The target was a bacterial transcriptional regulator of the HxlR family.

Target sequence: MATQQKSLCPINLALEVFGDRWSLLIVRDMMFAGKRHFREFLQSEEGISSNILTERLGKLVECGVLGKTDDPTHKQKAIYSLTPMGIDLLPVVTQIGIWGRKHTAATKASGAPAAALEKGGPPLQKKMRASLRKAHLGRADTA

Starting nanobody, numbered sequentially along the chain: QVQLVESGGGLVQPGRSLRLSCAASGYLSNILWMAWYRQAPGKQRELVASILLDEFTYYADSVKGRFTISRDNGKNTVYLQMNSLKPEDTAVYYCNVFNSRYWGQGTQVTVSS

Co-folded model of the target and the binder:
């Protein structure tokens, strides 16, 4: 049953999409590590379980952040892609990383990608968005 | 499968240069962030250099001005040019991508007179 009174605050609505522990980490891995397959996502340092990963990928597809293309010859090699909605999370992932670098126990080494994103600013964001659009929306090398 | 294969290491005298290469295969799209790490005997693995896209770089203080990271656009291949090598640079060098537990075998760099 839907809630009788739902906050229409855009922050609340966004958190209903990606406000769990894992959704933005999956998006992060797609953006920075090029991960597209289930087995690749399992390799994260945070150690997501296969059960949680299955559920989170399913929800991200259902809500439109990701698309999924099945490999007709390898059922376990389904390919996940960012949609335009998913690519629009790039600034969100960026700002979370910048905040985390400044305010948490991140080391100089672990914070290096966030520092690079902050230093590169909007010009870097444009280049990254273009790269992601080409890889996920344009000539994605999926059969 | 995802694979990381490092090459280009060797035994060299102080002051000499080496160029390391790393190929990351098994990825469907270009990896945005790639890096070189090193691990000397008895020490923890440390980040040496990283590159975001083909132009935004980071270097550890111990290698600034001597090492240069670069990559081929459109390929998941990263390079480390190591100039003015010192005995302190002796280590196994590994490449990696963002937040991956997967490591290759690495390539040994030994700098000794």
């Amino acid at each position: 049953m839907a809630t009788q009174q739902k906050s229409l605050c855009p922050i609340n609505l966004a958190l209903e999409v990606f406000g769990d522990r894992w959704s933005l980490l999956i998006v992060r891995d797609m953006m920075f590590a090029g991960k597209r397959h289930f087995r690749e996502f399992l390799q994260s340092e945070e150690g997501i379980s296969s059960n949680i990963l299955t559920e989170r990928l399913g929800k991200l597809v259902e809500c439109g952040v990701l698309g999924k293309t099945d490999d007709p010859t390898h059922k376990q090699k389904a390919i996940y892609s960012l949609t335009p909605m998913g690519i629009d999370l790039l600034p969100v992932v960026t700002q979370i990383g910048i905040w985390g670098r400044k305010h948490t126990a991140a080391t100089k080494a672990s914070g290096a990608p966030a520092a690079a994103l902050e230093k590169g600013g909007p010009p870097l964001q444009k280049k990254m968005r273009a790269s992601l659009r080409k890889a996920h929306l344009g000539r994605a090398d999926t059969a | 499968q995802v694979q990381l294969v490092e090459s280009g290491g060797g035994l060299v005298q102080p002051g000499r240069s080496l160029r390391l290469s790393c190929a990351a295969s098994g990825y469907l799209s270009n990896i945005l962030w790639m890096a070189w790490y090193r691990q000397a005997p008895g020490k923890q693995r440390e980040l040496v250099a990283s590159i975001l896209l083909d132009e935004f770089t980071y270097y550890a203080d111990s290698v600034k001005g001597r090492f240069t990271i670069s990559r081929d656009n459109g390929k998941n291949t990263v390079y480390l040019q190591m100039n003015s090598l010192k005995p302190e640079d002796t280590a196994v060098y590994y490449c990696n991508v963002f937040n991956s537990r997967y490591w290759g075998q690495g390539t040994q760099v030994t700098v000794s007179s």

Every structure and effect below was computed, and none was confirmed by experiment.

With S50Y in CDR2, the predicted interaction was essentially undisturbed. Serine had no consistent partner, whereas tyrosine reached the target's A112 and A116 and hydrogen-bonded to the A112 backbone. The binder's L52 lost touch with target L117, perhaps offsetting that gain. The starting design remained the baseline.

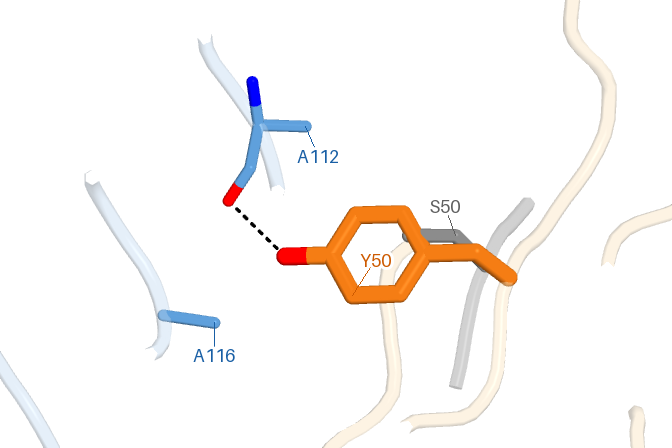
S50Y beside target A112 and A116, with the old side chain gray, the new one orange and target residues blue. The close-ups each come from a single predicted structure, whose polar contacts are dashed; the description keeps to bonds found in a majority of the models.

The CDR1 swaps L28M, S29Y and L32F had no clear effect on predicted binding. Methionine gave up leucine's contacts with target R36, H37 and I79, and tyrosine only grazed target G34. The phenylalanine kept a backbone hydrogen bond to the target's F32 and spread beyond M128 to M31, S131 and L132. Gains and losses may have cancelled, and the baseline stayed.

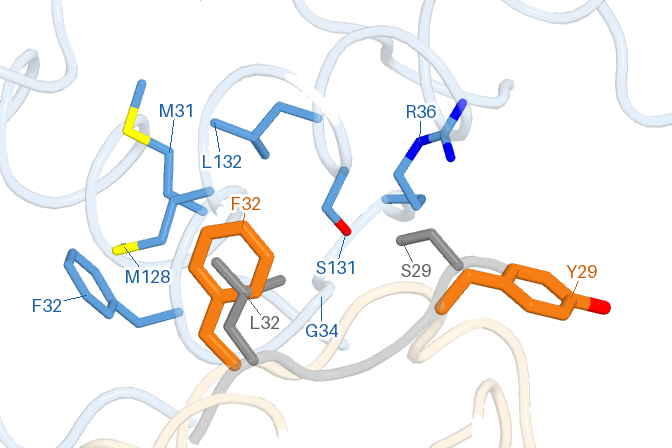
L32F and S29Y near target M31, F32, G34, R36, M128, S131 and L132.

Once L32K was in the sequence, modelled affinity was about the same. Lysine preserved the backbone bond, lay against target F32 and M128, and hydrogen-bonded to S131. Its long carbon chain probably stood in for leucine while its charged tip found a polar partner. It was not kept.

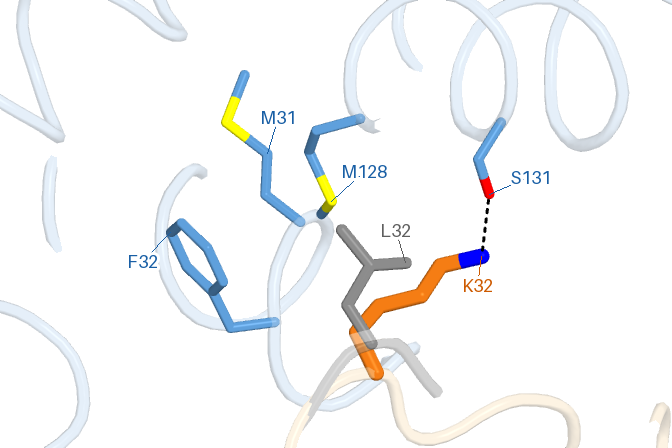
L32K with target M31, F32, M128 and S131.

The mutant combining L32S, F98N and N99S showed a large loss in predicted affinity and could not be placed reliably on the target. In CDR3, F98 had rested against target R28, F32 and P113, and N99 had hydrogen-bonded to D29 and E46. Removing both hydrophobic side chains near target F32 was a plausible cause, though no single swap could be blamed.

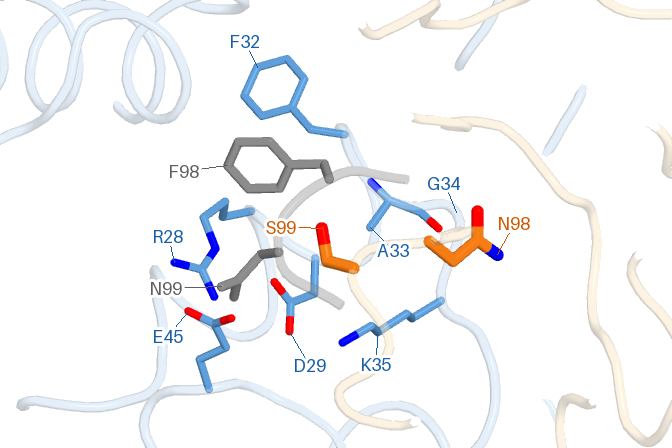
N99S and F98N near target R28, D29, F32, A33 and E45.

What I31L and F98L did, basically, was leave predicted binding as it was. Binder position 31 stayed at the fringe, near target A33. Leucine at 98 lost target P113 but held R28 and F32, suggesting that a hydrophobic side chain could serve there without a ring. The baseline did not change.

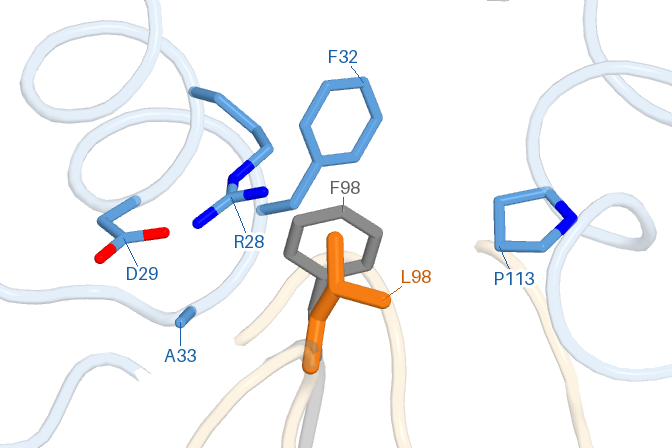
F98L with target R28, D29, F32, A33 and P113.

After G26T, I31M and Y58R, the modelled interface was plausibly as stable as before. Threonine found no lasting partner, methionine settled against target A33, and the binder's L28 lost its contacts. Arginine reached target A116 but sat close to K119, where like charges could have repelled. None of these swaps was carried forward.

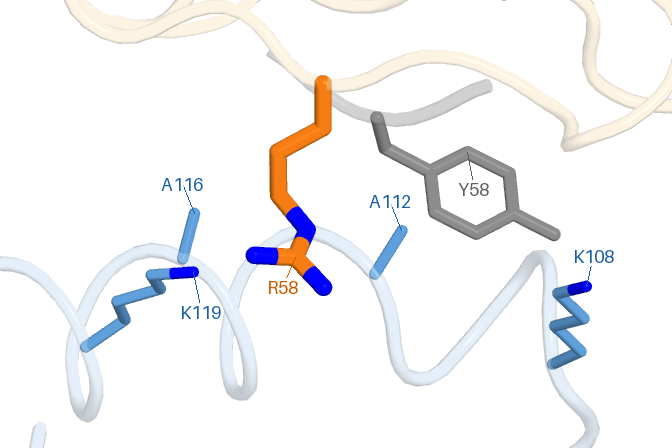
Y58R among target K108, A112, A116 and K119.

With L52N, F98Y and S100L, the predicted interaction was severely undermined, leaving no trustworthy binding pose. The binder's L52 had nestled against target L117, L124 and M128, a greasy patch likely to suit asparagine poorly. The added hydroxyl at 98, or the extra bulk at the previously peripheral position 100, might also have contributed.

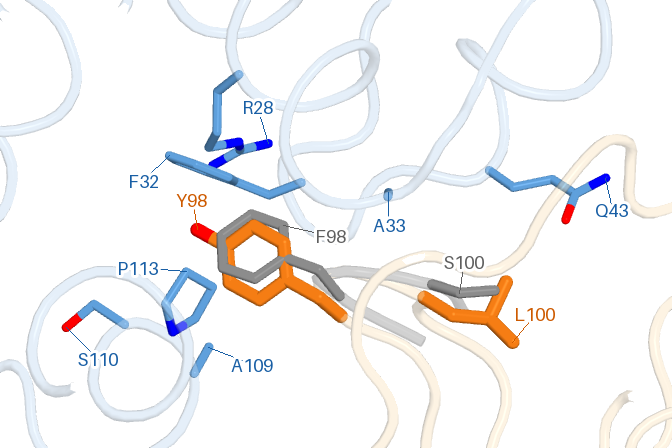
F98Y and S100L near target R28, F32, A33, Q43 and P113.

The effect of I31Y, F98G and R101K on predicted binding was strongly unfavorable, and the pose again became uncertain. Glycine removed the side chain that had covered target R28, F32 and P113, and may have loosened CDR3. Lysine kept the charge of the arginine that had lain along target Q43, S44 and E45, while tyrosine added bulk near A33. Their separate effects were unresolved.

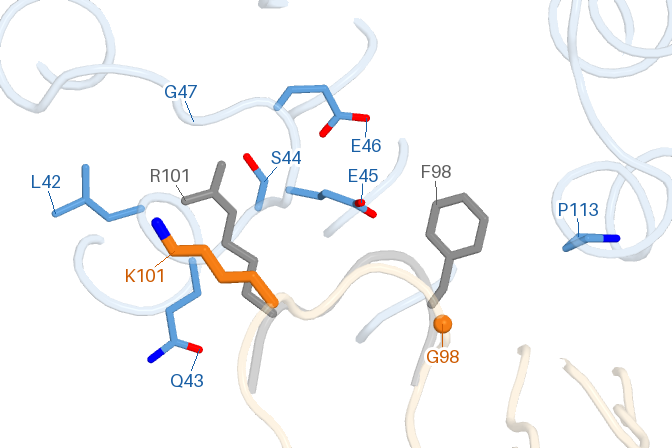
R101K and F98G with target L42 through G47 and P113.

Once I31V, L52I and N99T were in place, computed affinity was roughly unchanged. Isoleucine retained target L117, L124 and M128 and added A116, consistent with a site that wanted hydrocarbon. Valine met target A33. Threonine lost the hydrogen bonds to target D29 and E46, so those appeared dispensable in this combination. The baseline stood.

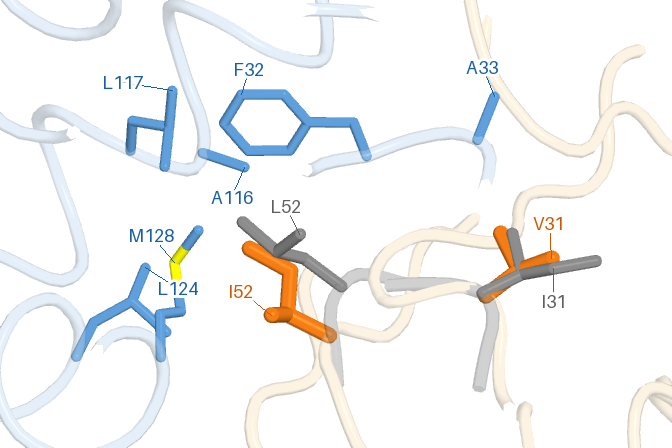
L52I and I31V with target F32, A33, A116, L117, L124 and M128.

The mutant carrying L28Q, L52S and F98L suffered a steep drop in predicted affinity, with no dependable pose. F98L had been tolerated earlier, as had losing the contacts of binder L28. Suspicion therefore fell mainly on serine at 52, which was small and polar for the patch around target L117 and M128.

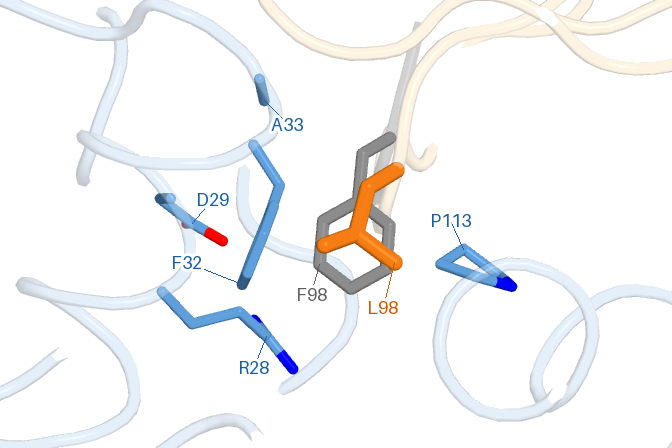
F98L beside target R28, D29, F32, A33 and P113.

What L52K did was sharply reduce predicted binding, to the point that no convincing complex emerged. As a lone swap, it showed directly that this position mattered. Lysine had been acceptable at binder position 32, where target S131 offered a hydrogen bond, but among target L117, L124 and M128 its charge probably had no such partner.

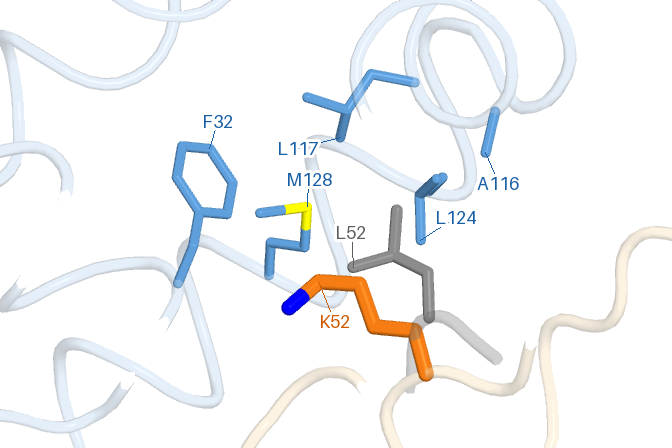
L52K with target F32, A116, L117, L124 and M128.

The modelled interface after Y27P and Y58S seemed about as stable as the baseline's. The first tyrosine had only brushed target A33 and E40, the second K108, and neither replacement made a persistent contact. The binder's L28 also slipped off target R36, H37 and I79, again at little apparent cost. The swaps were not retained.

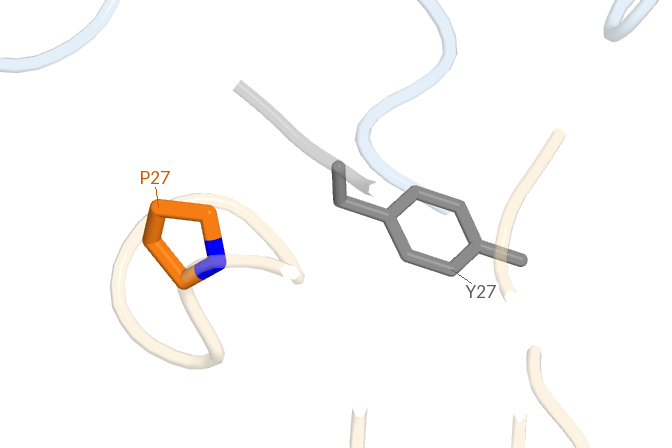
Y27P, with the old binder laid onto the new pose and no target residue close enough to draw.

Due to Y102R in CDR3, the predicted interaction was reinforced. Tyrosine had hardly reached target Q43, whereas the flexible arginine lay against it. Elsewhere, the binder's L32, W33 and F56 picked up target M31, F32 and A116 respectively, while its L52 lost L124, so the benefit may have been partly indirect. This mutant became the baseline.

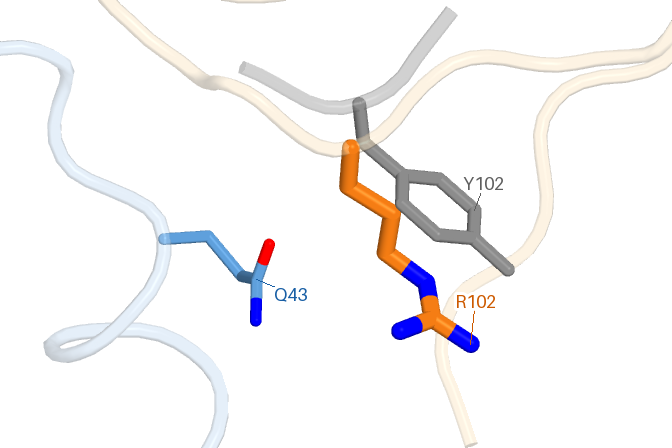
Y102R next to target Q43.

On that background, F98L and R102T had a favorable effect on predicted binding. Leucine kept target R28 and F32 while releasing A33 and P113. Threonine hydrogen-bonded to target Q43, where arginine had simply rested against it. That bond was an appealing explanation, since F98L had brought no gain in earlier combinations, but neither swap was tested alone. Both entered the baseline.

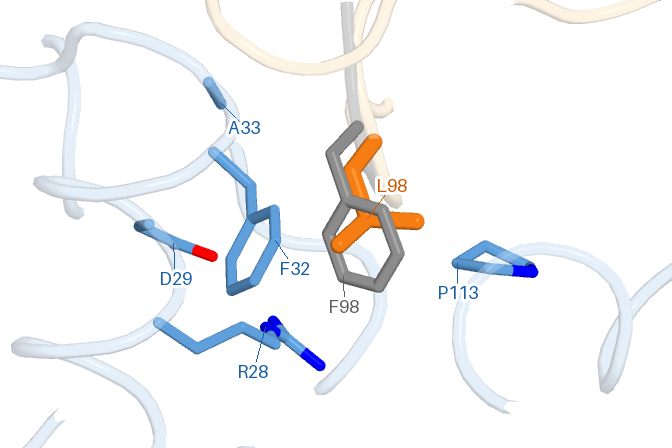
F98L among target R28, D29, F32, A33 and P113.

Once L32I was introduced, predicted affinity was much lower. Leucine had been touching target M31, F32, M128 and L132. Isoleucine kept the backbone bond, F32 and M128, but lost M31 and L132. Because phenylalanine and lysine had been tolerated here, albeit on the earlier baseline, branching right beside the backbone may have been the problem. Leucine stayed.

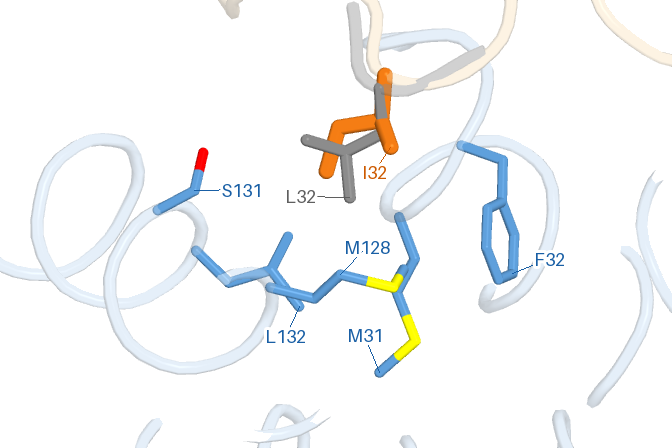
L32I with target M31, F32, M128, S131 and L132.

The mutant with N30F, W33Y and F56Y gained predicted affinity and became the baseline. Binder position 30 still only skimmed target S131. Tyrosine at 33 reproduced tryptophan's backbone bond to target F32 and its packing against F32 and P113. Tyrosine at 56 held target G120 and L124 but lost A116 and K119. These contacts did not explain the improvement.

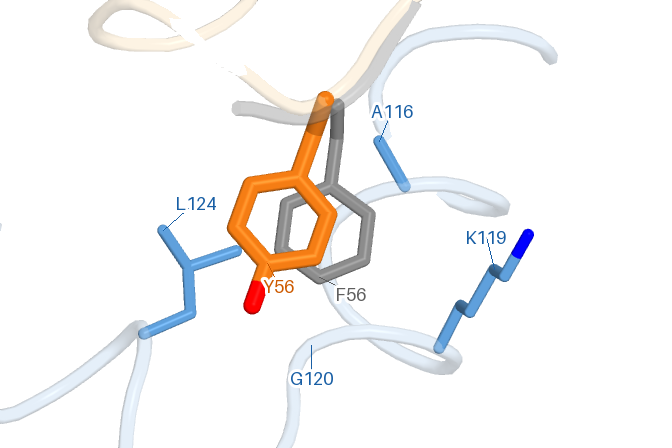
F56Y with target A116, K119, G120 and L124.

That mutant was the best design overall. It differed from the start by N30F, W33Y, F56Y, F98L and Y102T, and had a confidently modelled interface with much better predicted binding.

Final sequence: QVQLVESGGGLVQPGRSLRLSCAASGYLSFILYMAWYRQAPGKQRELVASILLDEYTYYADSVKGRFTISRDNGKNTVYLQMNSLKPEDTAVYYCNVLNSRTWGQGTQVTVSS

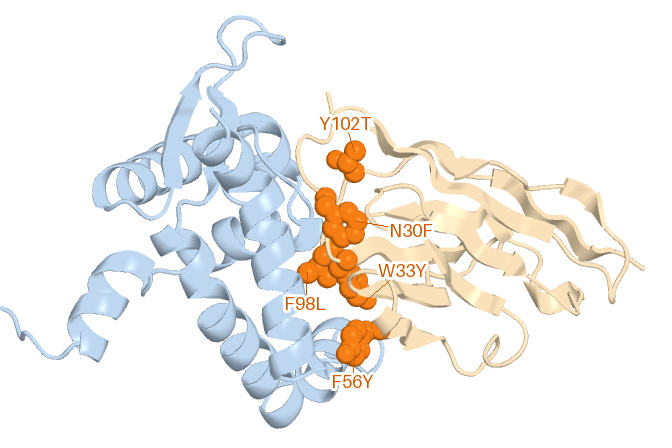
The whole final complex, with the target pale blue, the binder pale orange and side chains that differ from the start as orange spheres.

For this target, the predictions favored a hydrophobic core around its F32 and the nearby helical surface bearing L117, L124 and M128. Binder position 52 suited leucine or isoleucine, and position 32 suited leucine, with phenylalanine or lysine tolerated. Leucine or phenylalanine at 98 covered target R28 and F32. The best design also had aromatic rings at 33 and 56, leucine at 53, and backbone hydrogen bonds from 32 and 33 to target F32.

Around that core, the predictions favored polar partners. Binder T102 and the backbone of R101 hydrogen-bonded to target Q43, while binder E55 and D61 formed salt bridges with target K127 and K108, though those two acidic residues were never varied. Binder positions 26 to 29, 31 and 58 accepted some substitutions with little predicted change.

The clearest things to avoid were lysine at 52 and isoleucine at 32, each of which sharply weakened predicted binding on its own. Asparagine or serine at 52, serine at 32, and asparagine, glycine or tyrosine at 98 also looked risky, although they appeared only alongside other swaps.